User: The target is a bacterial lead, cadmium, zinc and mercury transporting ATPase (copper-translocating P-type ATPase), possibly a single domain of it.

Target sequence: MAEITLEIEGMSCQHCVMRVKKAIDGIDGVSSSEVSTGSARVIYDDSRTDRDAIERAVQDAGYKVQG

Starting nanobody, numbered sequentially: EVQLVESGGGVVQPGGSLRLSCAASGFTLRYYAMHWVRQAPGKGPEWVSSIIGLRGDTLYADSVKGRFTISRDNSKNTLYLQMNSLRPEDTALYYCARTYGSPTTPEEILRRIEYSSQGTLVTVSS

Predicted starting complex, target first:
Amino acid sequence: MAEITLEIEGMSCQHCVMRVKKAIDGIDGVSSSEVSTGSARVIYDDSRTDRDAIERAVQDAGYKVQG
Amino acid sequence: EVQLVESGGGVVQPGGSLRLSCAASGFTLRYYAMHWVRQAPGKGPEWVSSIIGLRGDTLYADSVKGRFTISRDNSKNTLYLQMNSLRPEDTALYYCARTYGSPTTPEEILRRIEYSSQGTLVTVSS
């Protein structure tokens, strides 16, 4: 299991937090996520998925991941 | 927004072939577990096949193994089901689906569908 923390722009409300959490938790290989305003901590199986997939899920939900 | 749009259904004689397509928009297809599901007239939904994760591992129901092939084209963000040696019992409404998490059994897959296409009818009859 691997762990990352993402800094996320534009995630300023509870509805935004719920949307981002749903997007991340949908990814194959994500074990758990803790999402709050401005950040997400994600635990995942690095043999099944990676940081790029998690970042893309956030971007597809309409939010920018800081680099 | 997430959308799944399928095509390729129709009427075919036993022993024939069809290829179903499922174009995905609003998400990157290769990062999710993706599935084909069918529902025959008067029956509940039946899981058919899955393609899972970055490696693209494939799974098939016993009833279709050796006859159906699931695949994807990541550059077109499109899922496919090649159906060969079709039989009358394959007659059903076929749809593609995205699940959440990492389901591992047919029952779990069906329970975790969060997005699906409308479905395309495949009829196998003489």
């Amino acid at each position: 299991m691997a762990e990352i923390t993402l800094e996320i722009e534009g995630m300023s409300c509870q509805h935004c937090v719920m949307r981002v959490k749903k997007a991340i938790d949908g990814i194959d290989g994500v074990s758990s996520s803790e999402v709050s305003t401005g950040s997400a901590r994600v635990i995942y199986d690095d043999s099944r998925t990676d940081r790029d997939a998690i970042e893309r899920a956030v971007q597809d939900a309409g939010y920018k991941v800081q680099g | 927004e997430v959308q799944l749009v399928e095509s390729g259904g129709g009427v075919v004689q036993p022993g024939g072939s069809l290829r179903l397509s499922c174009a995905a928009s609003g998400f990157t297809l290769r990062y999710y577990a993706m599935h084909w599901v069918r529902q025959a007239p008067g029956k509940g939904p039946e899981w058919v096949s899955s393609i899972i994760g970055l490696r693209g591992d494939t799974l098939y129901a016993d009833s279709v193994k050796g006859r159906f092939t699931i695949s994807r084209d990541n550059s077109k963000n499109t899922l496919y089901l090649q159906m060969n040696s079709l039989r009358p019992e394959d007659t059903a409404l076929y749809y593609c689906a995205r699940t959440y998490g990492s389901p591992t059994t047919p029952e779990e897959i069906l329970r975790r569908i969060e997005y699906s296409s409308q479905g395309t009818l495949v009829t196998v009859s003489s």

Model: The structures and binding outcomes here are computer predictions, based on a model's assessment of the interface rather than on measurement.

User: What does Tyr32→Thr do to the binder?

Model: The modelled interaction gets much weaker. Tyr32 lies against the target's Gly26 and Ile27, where a helix runs into a loop, and with threonine no reliable complex is predicted. The short side chain probably cannot cover that surface.

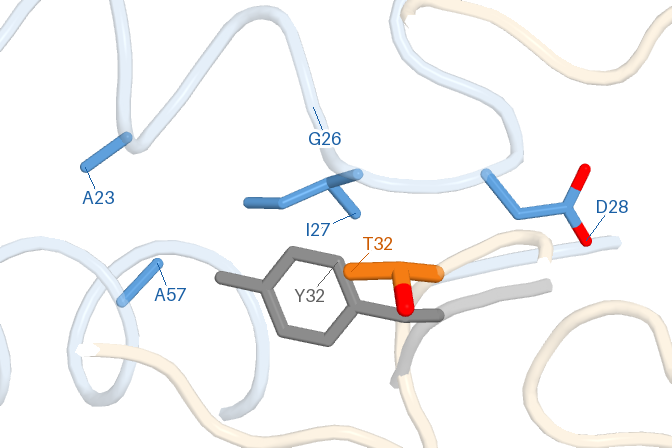
Binder Tyr32→Thr, with the old side chain gray, the new one orange, and target Ala23, Gly26, Ile27, Asp28 and Ala57 blue. In every panel, a dashed line is a polar contact in that particular model; only those that persist from model to model count as bonds in the text.

User: And Tyr32→Ile?

Model: Predicted affinity falls far below that of the start. The binder again has no dependable placement, suggesting that hydrophobicity alone cannot substitute for the ring against target Gly26 and Ile27.

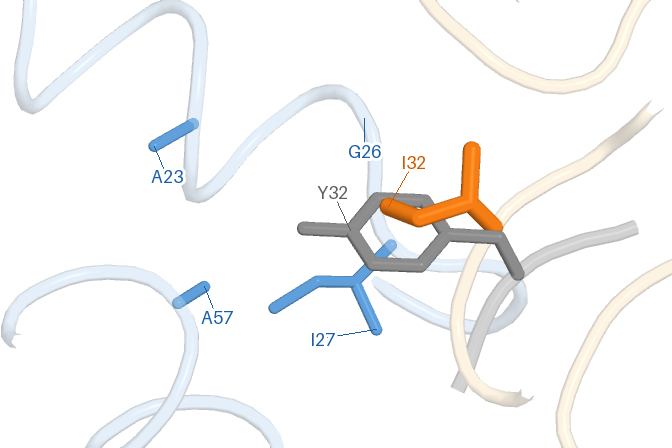
Tyr32→Ile with target Ala23, Gly26, Ile27 and Ala57.

User: What about Thr28→His, Tyr31→Trp and Thr99→Asn together?

Model: The calculation strongly disfavors this design, so the start is retained. Originally, Thr28's backbone hydrogen-bonds to target Asp60, and Thr99 grazes target Gly26. Tyr31 rests on the target's helical Ala53 and Arg56 and bonds backbone to backbone with its Asp28. Larger rings may crowd this patch, but no trustworthy complex emerges, and no single replacement can be blamed.

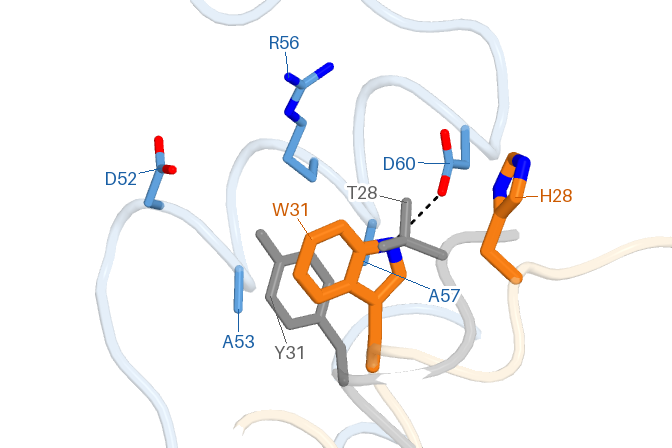
Tyr31→Trp and Thr28→His with target Ala53, Arg56 and Asp60.

User: How do Ile52→Arg, Asp57→Arg and Arg112→Ser fare?

Model: Predicted affinity increases, making this the best design so far. Arg52 sits against target Asp28 as isoleucine does, though near the like-charged target Arg48. Binder positions 57 and 112 make no lasting contact before or after. Gly53 of the binder gains a backbone hydrogen bond to target Asp28, while binder Arg55 and Ser102 lose their bonds to target Ser47 and Asp28, respectively. All three replacements carry forward.

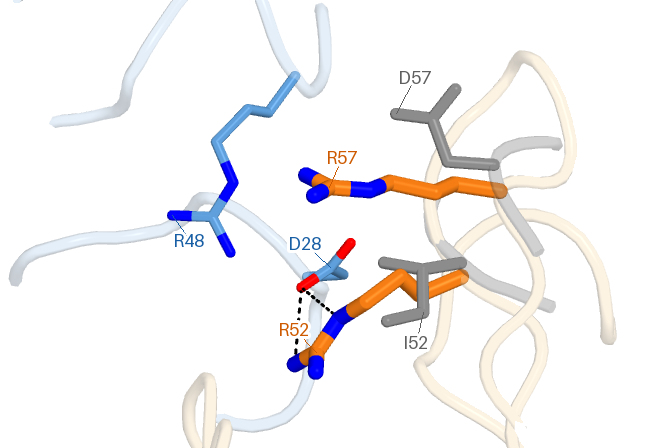
Ile52→Arg and Asp57→Arg with target Asp28 and Arg48.

User: What if Arg52→Ile is made alone?

Model: The modelled interaction gets weaker, so Arg52 stays. Isoleucine only brushes target Asp28 and Arg48. Binder Thr28, Tyr32 and Gly53 lose hydrogen bonds, although Leu54 and Tyr100 gain packing. Arginine therefore helps in this background, perhaps because a polar side chain better suits these charged loops.

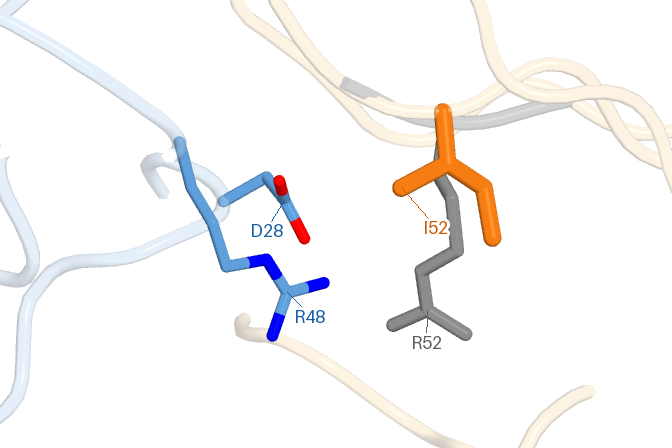
Arg52→Ile with target Asp28 and Arg48.

User: What happens with Gly26→Ile, Phe27→Tyr and Tyr31→Glu in the binder?

Model: The combination is predicted to be very damaging. Positions 26 and 27 still only skim target Asp60. Glu31 keeps the backbone bond to target Asp28 and contact with Ala53, and trades packing against Arg56 for a salt bridge. Meanwhile, binder Thr28 loses its hydrogen bonds to target Arg56 and Asp60. The charge pair apparently cannot offset these losses, though the replacements' effects are not separated.

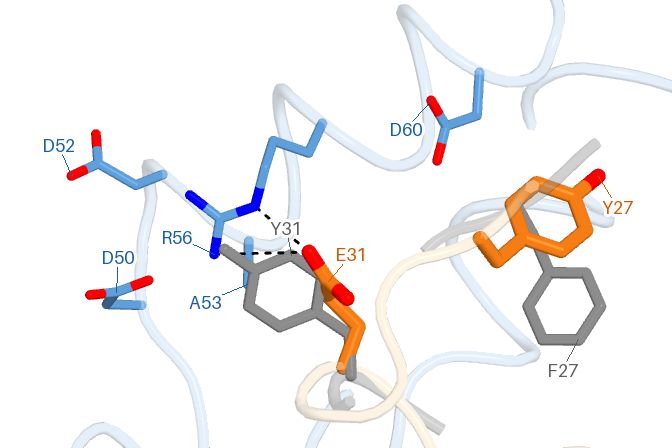
Tyr31→Glu and Phe27→Tyr with target Ala53, Arg56 and Asp60.

User: And Arg98→Asp?

Model: Predicted affinity decreases sharply. Arg98 hardly meets target Lys22, and although aspartate might seem a natural partner for lysine, no convincing complex results. The contacts do not explain this; Arg98 may support the binder's own loop structure.

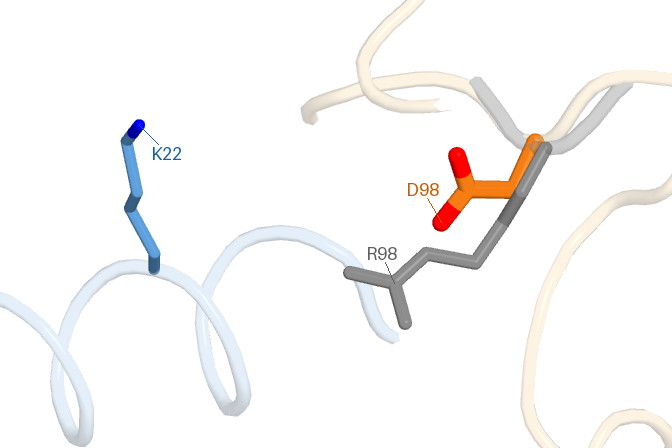
Arg98→Asp with target Lys22.

User: How does a design with Phe27→Ile, Gly53→Tyr and Glu114→Asn compare?

Model: It is disfavored by the calculation relative to the best design so far. Tyr53 settles against target Thr49, Asp50 and Ala53 and hydrogen-bonds to Asp50, but Gly53's bond to target Asp28 disappears. Ile27 loses a faint contact with target Asp60, and Asn114 leaves target Lys22. Binder Tyr31 and Leu54 gain packing, while Thr28 and Tyr31 lose hydrogen bonds. The added contacts seem to come at the expense of existing ones.

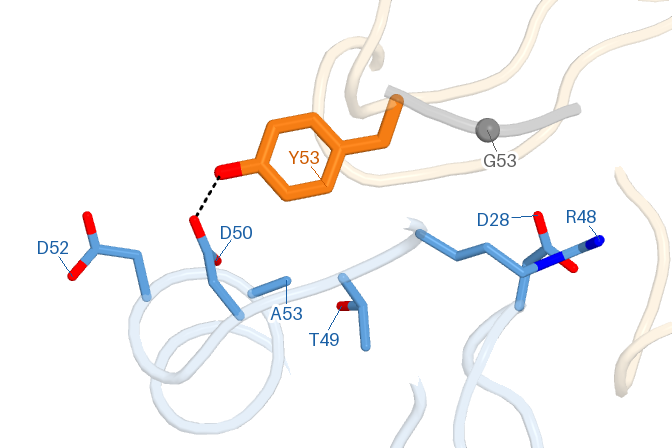
Gly53→Tyr with target Asp28, Thr49, Asp50 and Ala53.

User: What does Arg52→His do?

Model: The modelled interaction gets stronger, and His52 joins the best design so far. Histidine touches target Asp28 only lightly, but being polar and mostly neutral, it plausibly relieves repulsion from target Arg48. Binder Ser102 regains its hydrogen bond to target Asp28 while losing that to Gly29, and binder Gly53 releases Asp28.

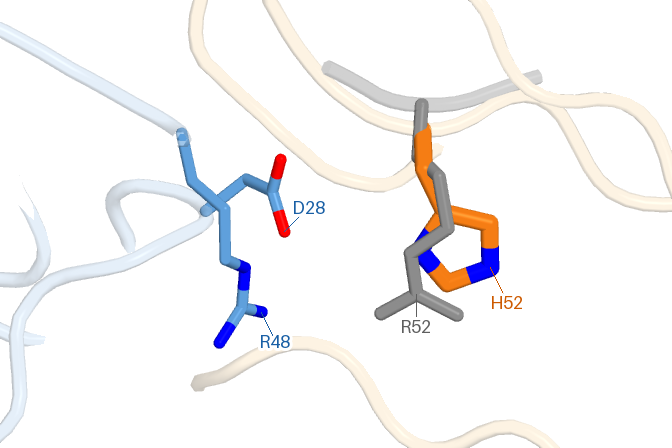
Arg52→His with target Asp28 and Arg48.

User: What about Tyr31→Arg?

Model: This replacement is predicted to be severely damaging. Tyrosine lies on target Ala53 and Arg56, whereas with arginine the binder cannot be placed reliably. Losing the ring and bringing positive charge toward Arg56 are both likely costs.

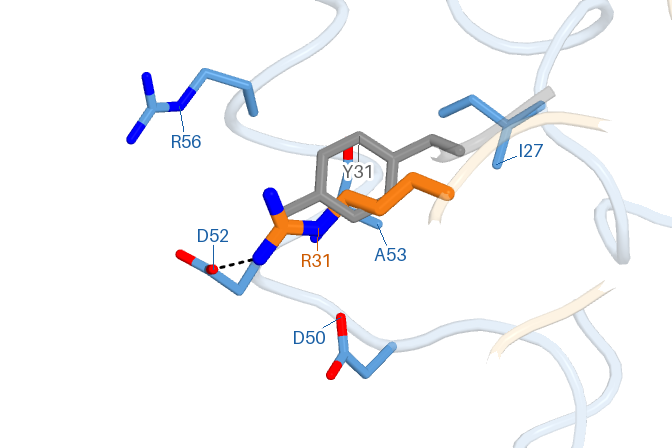
Tyr31→Arg with target Asp50, Asp52, Ala53 and Arg56.

User: And Ser102→Lys?

Model: Predicted affinity decreases. Serine hydrogen-bonds to target Asp28 and Arg48; lysine gives up those bonds and puts its positive charge near Arg48. Although binder Gly53 recovers its bond to Asp28, a small hydroxyl seems to suit this spot better.

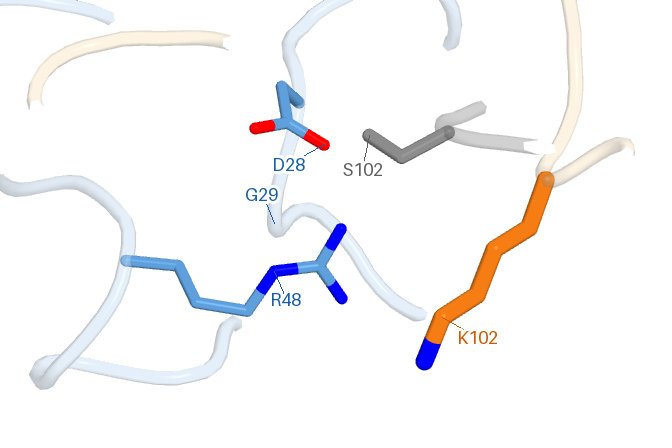
Ser102→Lys with target Asp28, Gly29 and Arg48.

User: How does Tyr115→Glu fare?

Model: It is predicted to be tolerated, with essentially no change. Packing against target Lys22 becomes a salt bridge with it, apparently an even exchange. The best design so far keeps Tyr115.

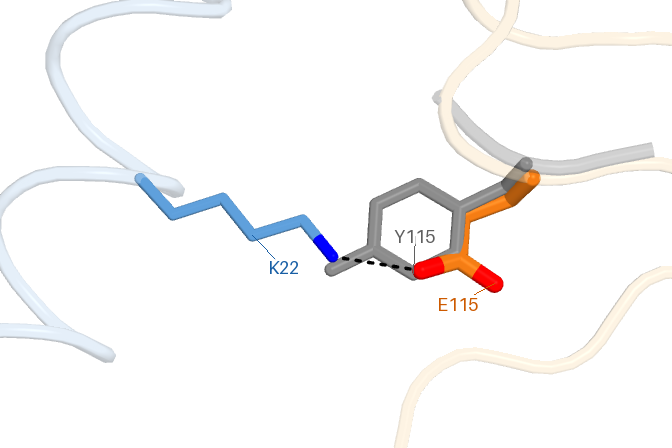
Tyr115→Glu with target Lys22.

User: And Tyr115→Pro?

Model: The modelled interaction weakens. Proline has neither tyrosine's broad face nor glutamate's charge, and contact with target Lys22 lapses. It may also constrain the backbone unfavorably.

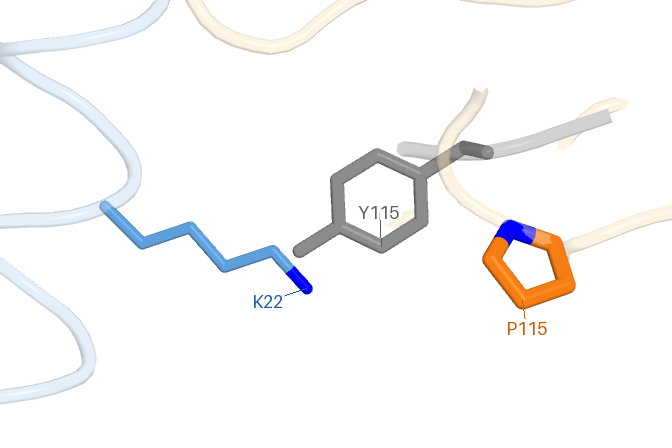
Tyr115→Pro with target Lys22.

User: What comes of Leu29→Ile, His52→Arg and Thr104→Ser?

Model: The calculation disfavors them, so His52 stays. Binder positions 29 and 104 have no persistent target contact either way. Arg52 forms a salt bridge with target Asp28, and binder Gly53's backbone bond returns, but arginine again approaches target Arg48. That fits the proposed repulsion, although the other replacements could contribute.

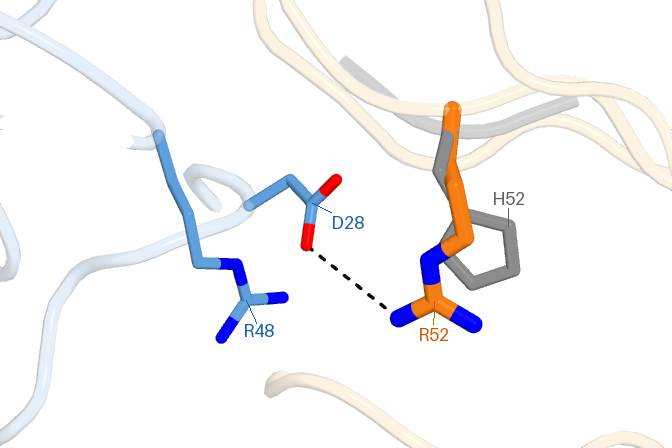
His52→Arg with target Asp28 and Arg48.

User: What about the binder replacements Gly26→Asn, Arg98→Trp and Tyr100→Trp?

Model: Predicted affinity drops steeply. The original residues make only glancing target contacts: position 26 with Asp60, 98 with Lys22 and Ala23, and 100 with Asp25 and Gly26. The new design yields no credible complex. Bulky tryptophans might distort the binding loop, but the contacts leave the cause open.

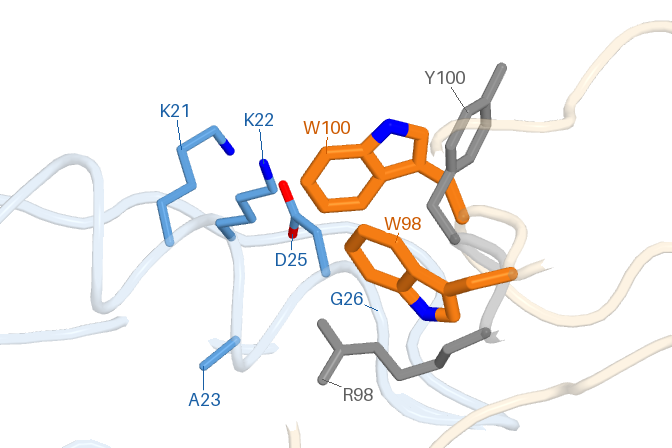
Tyr100→Trp and Arg98→Trp with target Lys22, Ala23, Asp25 and Gly26.

User: What does Gly101→Lys do?

Model: It is predicted to be advantageous and enters the best design so far. Glycine only grazes target Asp25 and Gly26, whereas lysine hydrogen-bonds to the backbone of target Val30 and Ser31. Its long side chain probably lets the amino group reach exposed carbonyls at the start of a strand, outweighing binder Ser102's lost bond to target Arg48.

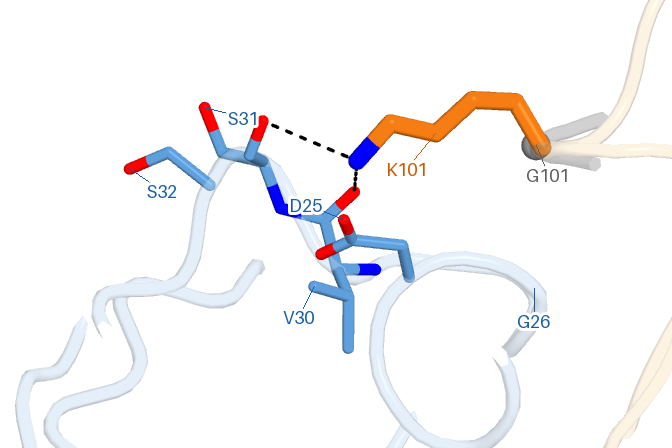
Gly101→Lys with target Asp25, Gly26, Val30 and Ser31.

User: How do Tyr32→Thr, Arg55→Ile and Tyr115→Val fare?

Model: The modelled interaction gets far weaker. Beforehand, Tyr32 covers target Gly26 and Ile27 and hydrogen-bonds to the Ala23 backbone, Arg55 bonds to the target's Ser47 backbone, and Tyr115 leans on target Lys22. Afterward, no dependable complex is predicted. Thr32 could suffice to explain this, given its effect alone in the starting design.

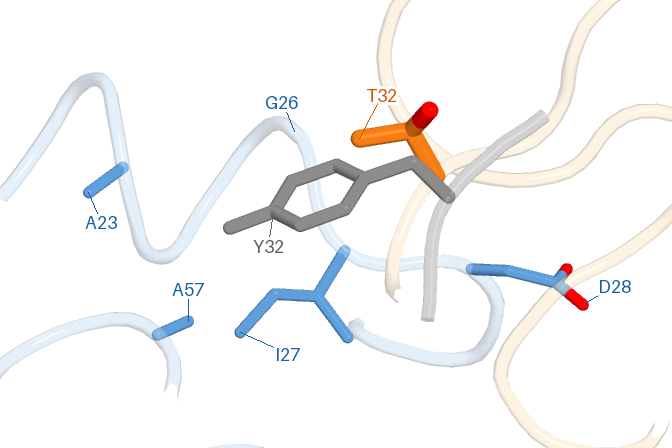
Tyr32→Thr with target Ala23, Gly26, Ile27, Asp28 and Ala57.

User: Which design ranks highest overall, and what does this target want from a binder?

Model: The best carries Ile52→His, Asp57→Arg, Gly101→Lys and Arg112→Ser. Its predicted binding is far stronger than the start's, and its interface is modelled with confidence.

Its sequence: EVQLVESGGGVVQPGGSLRLSCAASGFTLRYYAMHWVRQAPGKGPEWVSSIHGLRGRTLYADSVKGRFTISRDNSKNTLYLQMNSLRPEDTALYYCARTYKSPTTPEEILRSIEYSSQGTLVTVSS

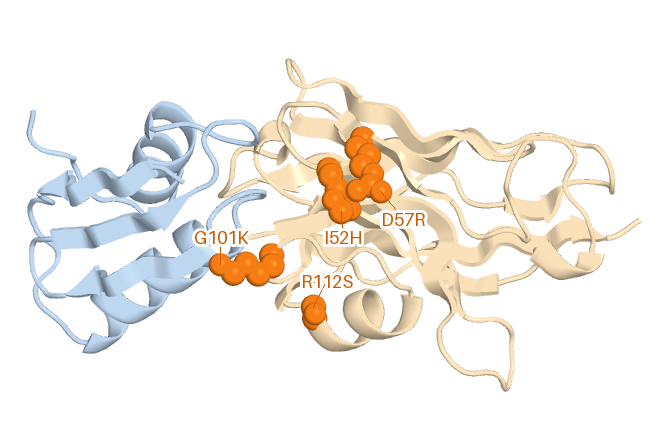
The whole final complex, with the target pale blue, the binder pale orange and side chains differing from the start as orange spheres.

The predictions favor tyrosines at binder positions 31 and 32, the first against target Ala53 and Arg56, the second over Gly26 and Ile27 and bonded to Ala23. Nearby, they favor keeping the binder's small, polar Thr28 against target Arg56 and Asp60.

Around the target's Asp28 and Arg48, they favor polar, largely uncharged side chains, namely His52 and Ser102. Long positive side chains fit where they reach target backbone, as Lys101 does at Val30 and Ser31, and Arg55 at Ser47. Binder Leu54 adds packing against target Thr49, while Glu114 and Tyr115 meet target Lys22, with glutamate tolerated at 115.

The predictions argue against threonine or isoleucine at 32, arginine at 31, lysine at 102 and proline at 115. They also favor keeping Arg98 despite its slight contact, and preserving existing packing and hydrogen bonds, since a new salt bridge does not by itself ensure higher predicted affinity.